User: How can an antibody grip a loop-rich surface that mixes charged lysines with aromatic rings? The target is an ASCH domain-containing protein from Gammaproteobacteria.

Target: MIINGIEITKGLIVDKPWIDLILNGEKTWEMRTYSTKYRGQFALIEKGTGLIVGVSTLVDALNPLLPNELMLFFEKHRVDYKSQPELLKWNTPWVLDQSHRVTPTKYKHKQGAVIWVNL

Starting Fv: VH: EVQLVQSGAEVKKPGSSVKVSCKASGYDFDEYVIHWVRQAPGQGLEWIGEILVFKSQTKYNQKFKDRATLTVDKSTSTAYMELSSLRSEDTAVYYCARSDVNREPIAFDVWGQGTLVTVSS VL: DIQMTQSPSSVSASVGDRVTITCKASQSIGKYLAWYQQKPGKSPKLLIYKTGYRASGVPSRFSDSGSGTDFTLTISSLQPEDFATYFCQQDASWPLTFGGGTKVEIK

Reply: It has to cover nonpolar surface while finding partners for the polar groups it buries. All structures and outcomes here are computed from models of the interface, not measured. Numbering is sequential along each chain.

User: What happens with tyrosine in place of VH Val33 and valine in place of VL Ala92?

Reply: The modelled interface deteriorates sharply. Originally, VH Val33 rests against target Tyr34 and VL Ala92 against target Glu86. The variant cannot be placed reliably, so its contacts are unknown. The start remains the current lead.

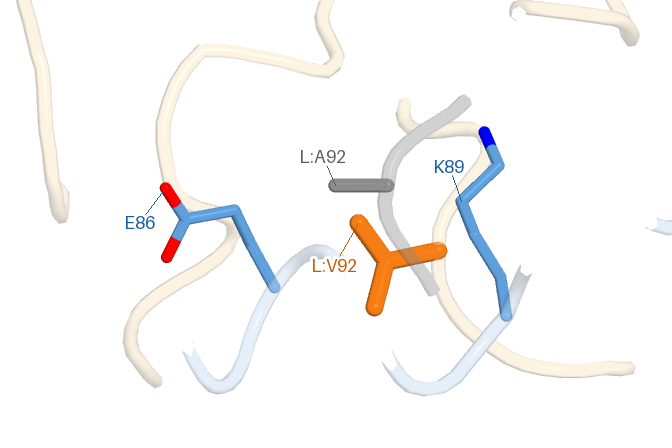
Valine in place of VL Ala92 near target Glu86 and Lys89, with the old side chain gray, the new orange and the target blue. The close-ups each come from a single predicted structure, whose polar contacts are dashed; only those that persist from model to model count as bonds in the text.

User: And tryptophan in place of VH Val33, with phenylalanine in place of VH Asp109?

Reply: A large predicted loss, again without a dependable pose. VH Asp109 has no lasting target contact to lose. Crowding beside target Tyr34 is plausible, though either mutation could be responsible.

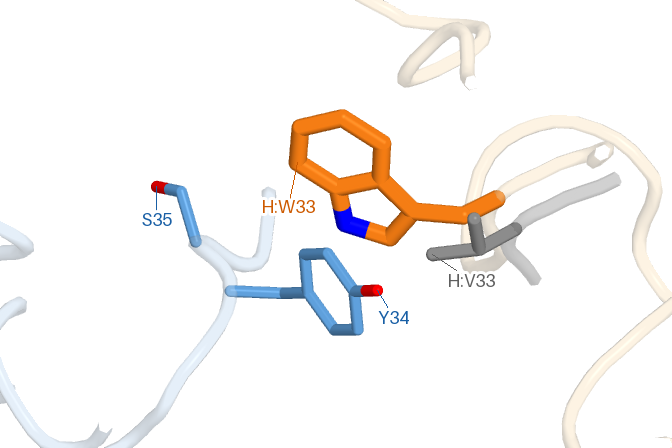
Tryptophan in place of VH Val33, with target Tyr34 and Ser35.

User: What about tryptophan in place of VH Val33, with asparagine in place of VL Ser28?

Reply: This variant is predicted to bind much more weakly, and its placement is uncertain. VL Ser28 only grazes target Glu86. All three variants put a bulky ring at VH position 33, suggesting limited room, although none isolates that change.

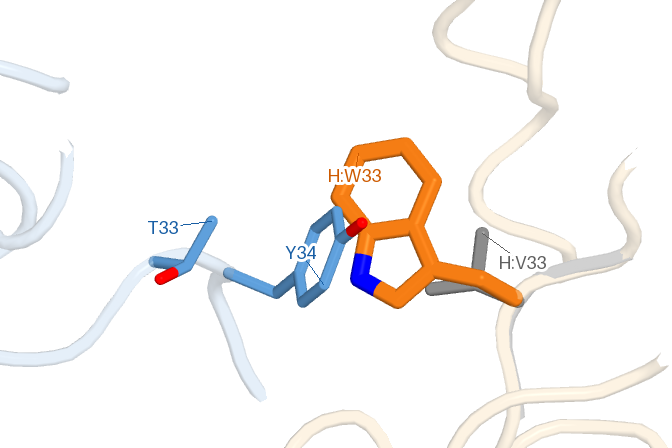
Tryptophan in place of VH Val33, laid onto the earlier design's pose, with target Thr33 and Tyr34.

User: How does valine in place of VH His35 fare?

Reply: It is predicted to be neutral. The histidine's glancing contact with target Tyr34 disappears, as does VL Tyr32's packing against target Lys89. Neither seems essential here.

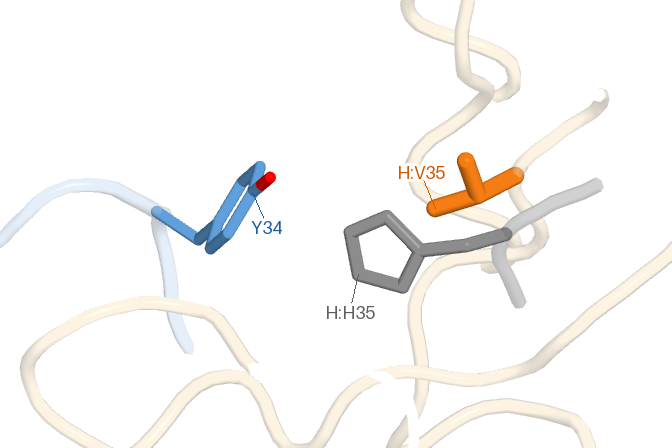
Valine in place of VH His35, with target Tyr34.

User: And phenylalanine in place of VL Tyr53?

Reply: The modelled interface holds steady. The ring still lies against target Lys47 but loses its hydrogen bond, and VH Leu52 leaves target Tyr34. Water may readily replace that bond.

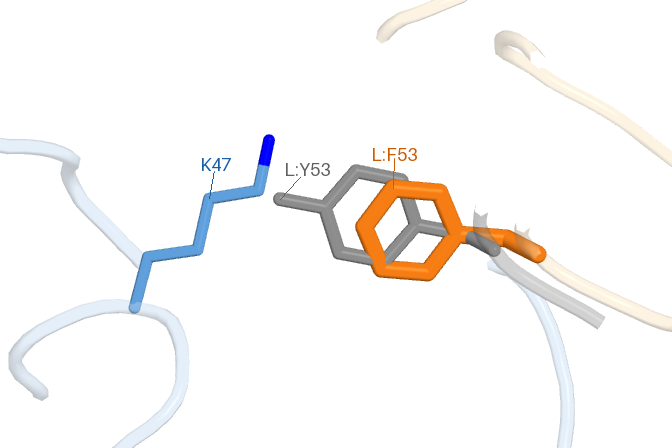
Phenylalanine in place of VL Tyr53, with target Lys47.

User: What does histidine in place of VL Tyr32 do?

Reply: Predicted binding hardly changes. Tyrosine covers target Glu86, Leu87 and Lys89, while histidine keeps only Lys89, and VL Trp94 parts from target Tyr34. This patch appears to tolerate a smaller ring. The start is still the current lead.

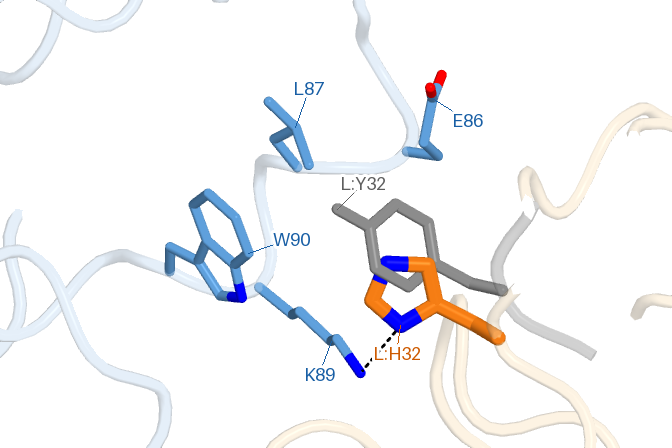
Histidine in place of VL Tyr32, with target Glu86, Leu87, Lys89 and Trp90.

User: What about leucine in place of VH Asn102 and lysine in place of VH Arg103?

Reply: A predicted gain, making this the current lead. Leucine keeps asparagine's contacts with target Trp94 and Trp116, drops Ile115, and hydrogen-bonds through its backbone to target Arg32. Arginine skims target Ile115, whereas lysine skims Arg32.

Elsewhere, VH Glu104 bonds to target Thr33, VL Lys50 and Tyr53 reach target Val114, and VL Lys50 escapes the like charge of target Lys47, although VH Leu52 leaves target Tyr34. The benefit may be distributed, and neither mutation earns sole credit.

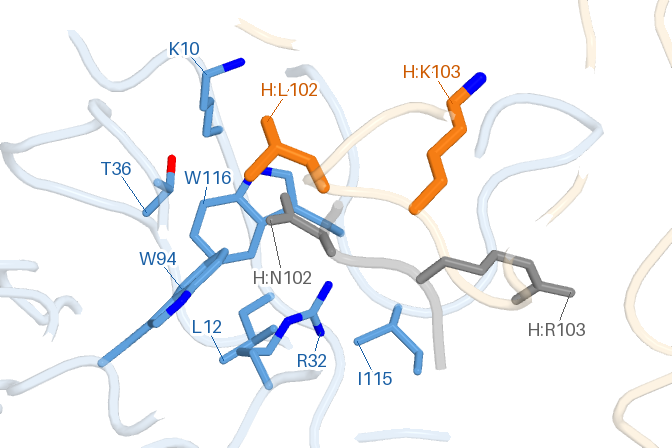
Leucine in place of VH Asn102 and lysine in place of VH Arg103, with target Arg32, Trp94, Ile115 and Trp116.

User: And phenylalanine in place of VH Leu102?

Reply: The modelled interface improves, and the mutation is carried forward. The ring retains leucine's contacts and adds target Lys10 and Tyr38, probably filling the space more fully. The VH Val101 backbone also bonds to target Arg32, while VH Lys55 loses a bond to target Asn63.

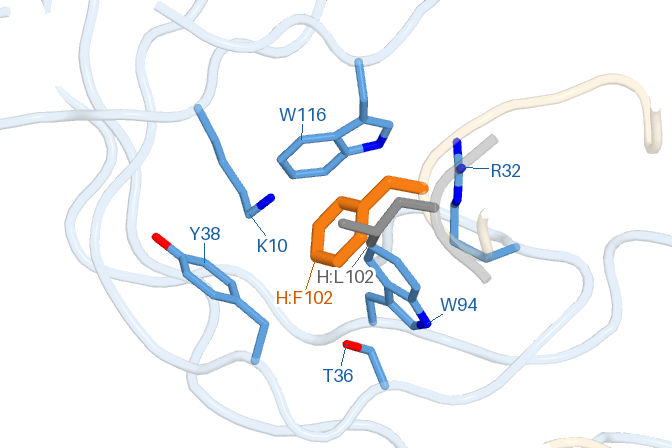
Phenylalanine in place of VH Leu102, with target Lys10, Tyr38, Trp94 and Trp116.

User: How about glutamate in place of VH Pro105?

Reply: It is predicted to be neutral, so the current lead stands. Proline brushes target Lys89, while glutamate finds no consistent partner. The VH Lys103 backbone gains a hydrogen bond to target Arg32, perhaps offsetting those VH Glu104 loses with target Thr33 and Trp90.

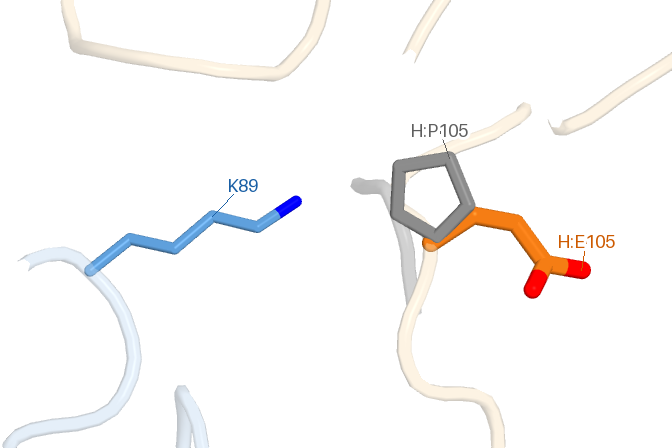
Glutamate in place of VH Pro105, with target Lys89.

User: What follows from proline in place of VH Val101 and asparagine in place of VH Phe102?

Reply: This variant is predicted to bind more tightly and becomes the current lead. The pose shifts, and both positions release target Arg32 and Trp94. Proline stays against target Tyr34. Asparagine gives up target Lys10 and Tyr38 but pairs backbone to backbone with target Ile115, and bonds to the backbone of Trp116 while still resting against it.

VH Glu31, Lys55 and Gln57 engage target Lys37, Asn63 and Pro64 respectively, while some other contacts with target Lys37 and Thr33 lapse. Proline may stiffen the loop in a shape suited to backbone pairing, but the two contributions cannot be separated.

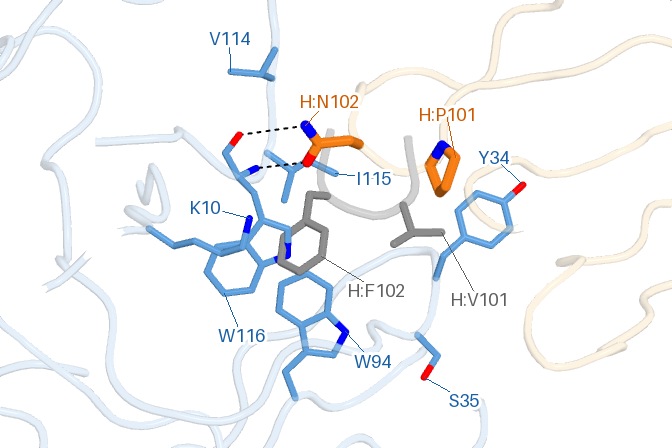
Proline in place of VH Val101 and asparagine in place of VH Phe102, with target Tyr34, Ile115 and Trp116.

User: And leucine in place of VL Ile29, with tryptophan in place of VL Tyr53?

Reply: There is no clear predicted change, and neither mutation is kept. Isoleucine's faint contact with target Glu86 and tyrosine's packing against target Ala113 both vanish, suggesting they contribute little.

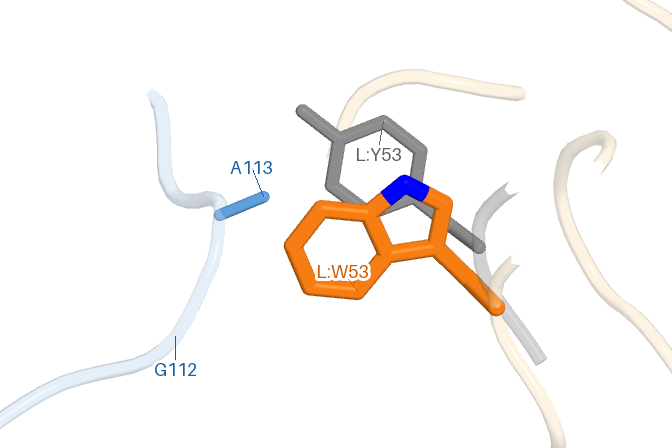
Tryptophan in place of VL Tyr53, with target Gly112 and Ala113.

User: What about phenylalanine in place of VL Tyr32 and threonine in place of VL Asp91?

Reply: The pair is predicted to be neutral, leaving the current lead unchanged. Threonine gives up the salt bridge to target Lys89 and scarcely reaches it. Phenylalanine keeps target Glu86 and Lys89 and adds Leu87. Either that packing compensates, or the bridge may be worth little.

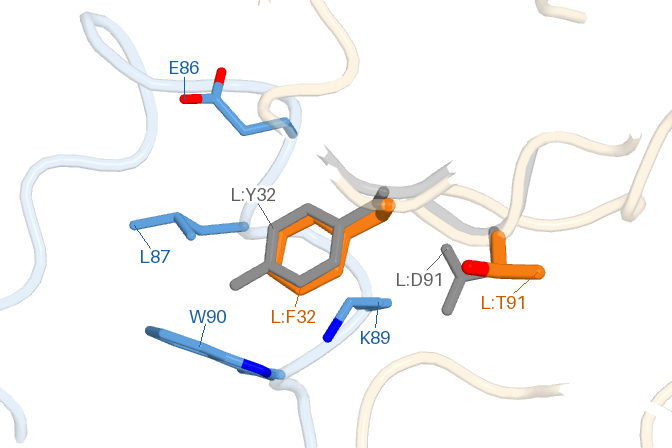
Phenylalanine in place of VL Tyr32 and threonine in place of VL Asp91, with target Glu86, Leu87 and Lys89.

User: And alanine in place of VH Val33, with leucine in place of VL Trp94?

Reply: This is predicted to be strongly deleterious. Alanine still meets target Tyr34, but leucine loses tryptophan's hold on target Thr33 and Lys89. A new bond from VH Lys59 to the target Thr33 backbone does not make up the difference. Losing the broad ring is a plausible cause, though the smaller alanine may contribute.

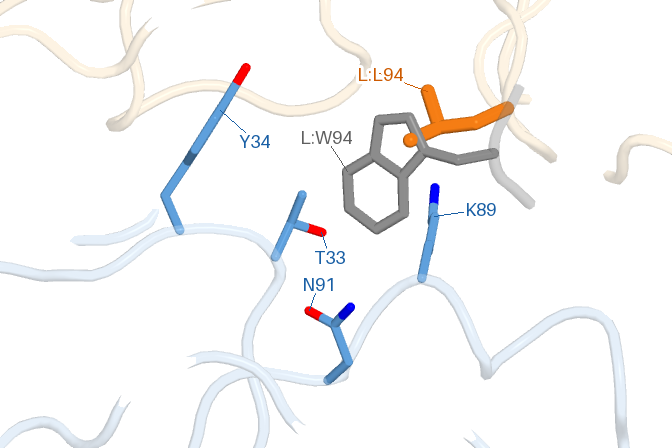
Leucine in place of VL Trp94, with target Thr33, Tyr34 and Lys89.

User: How do arginine in place of VH Gln57 and aspartate in place of VH Asn102 fare?

Reply: They bring a predicted loss. Arginine stays against target Pro64 and bonds to Asn63, which VH Lys55 releases. Aspartate keeps the target Ile115 pairing and Trp116 packing but loses the bond to the Trp116 backbone. VH Glu104 also loses its bond to target Trp90. This pose may favor asparagine's amide, a hydrogen-bond donor that aspartate lacks, although neither mutation is isolated.

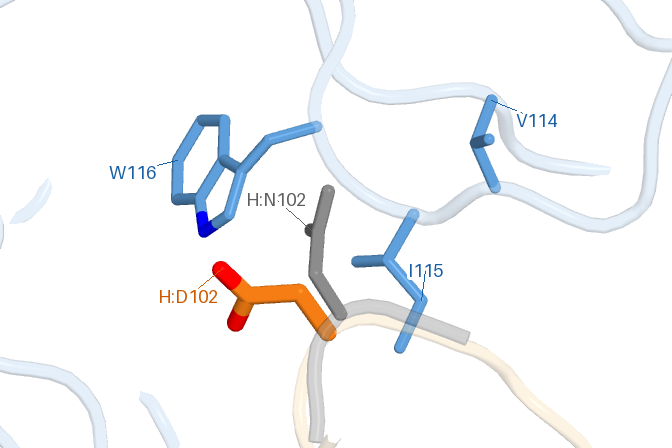
Aspartate in place of VH Asn102, with target Val114, Ile115 and Trp116.

User: Which design is best overall?

Reply: The one with proline in place of VH Val101 and lysine in place of VH Arg103, with VH Asn102 as in the start. It is predicted to bind far more tightly than the start, with a confidently modelled interface.

Sequence: VH: EVQLVQSGAEVKKPGSSVKVSCKASGYDFDEYVIHWVRQAPGQGLEWIGEILVFKSQTKYNQKFKDRATLTVDKSTSTAYMELSSLRSEDTAVYYCARSDPNKEPIAFDVWGQGTLVTVSS VL: DIQMTQSPSSVSASVGDRVTITCKASQSIGKYLAWYQQKPGKSPKLLIYKTGYRASGVPSRFSDSGSGTDFTLTISSLQPEDFATYFCQQDASWPLTFGGGTKVEIK

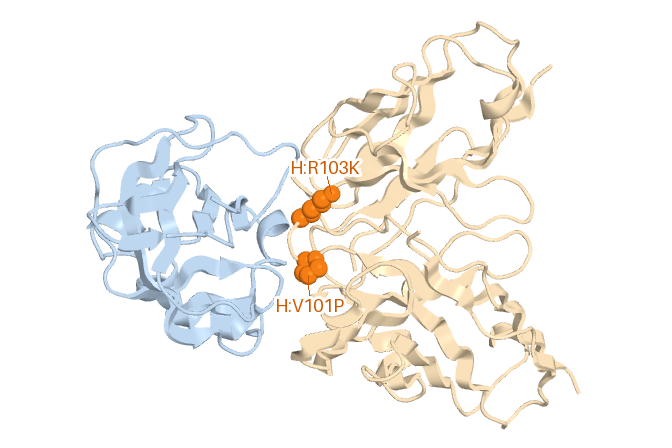
The whole complex, target pale blue and binder pale orange, with VH Pro101 and Lys103 side chains as orange spheres.

User: What does this target want from a binder?

Reply: The predictions favor surrounding target Tyr34 with aliphatic side chains, VH Val33, Leu52, Pro101 and Ile106, plus a hydrogen bond from VH Glu50. Target Lys37 takes acidic VH Asp30 and Glu31 and the ring of VH Phe54, while aromatic VL Trp94 covers target Thr33 and Lys89. At VH position 102, phenylalanine beats leucine, but the best arrangement has asparagine after proline, bonding to the backbone of target Ile115 and Trp116.

VL positions 32 and 53 appear to accept different rings. On evidence from paired mutations only, the predictions disfavor bulky aromatics at VH position 33, shrinking VH Val33 and VL Trp94 together, and combining VH Arg57 with VH Asp102.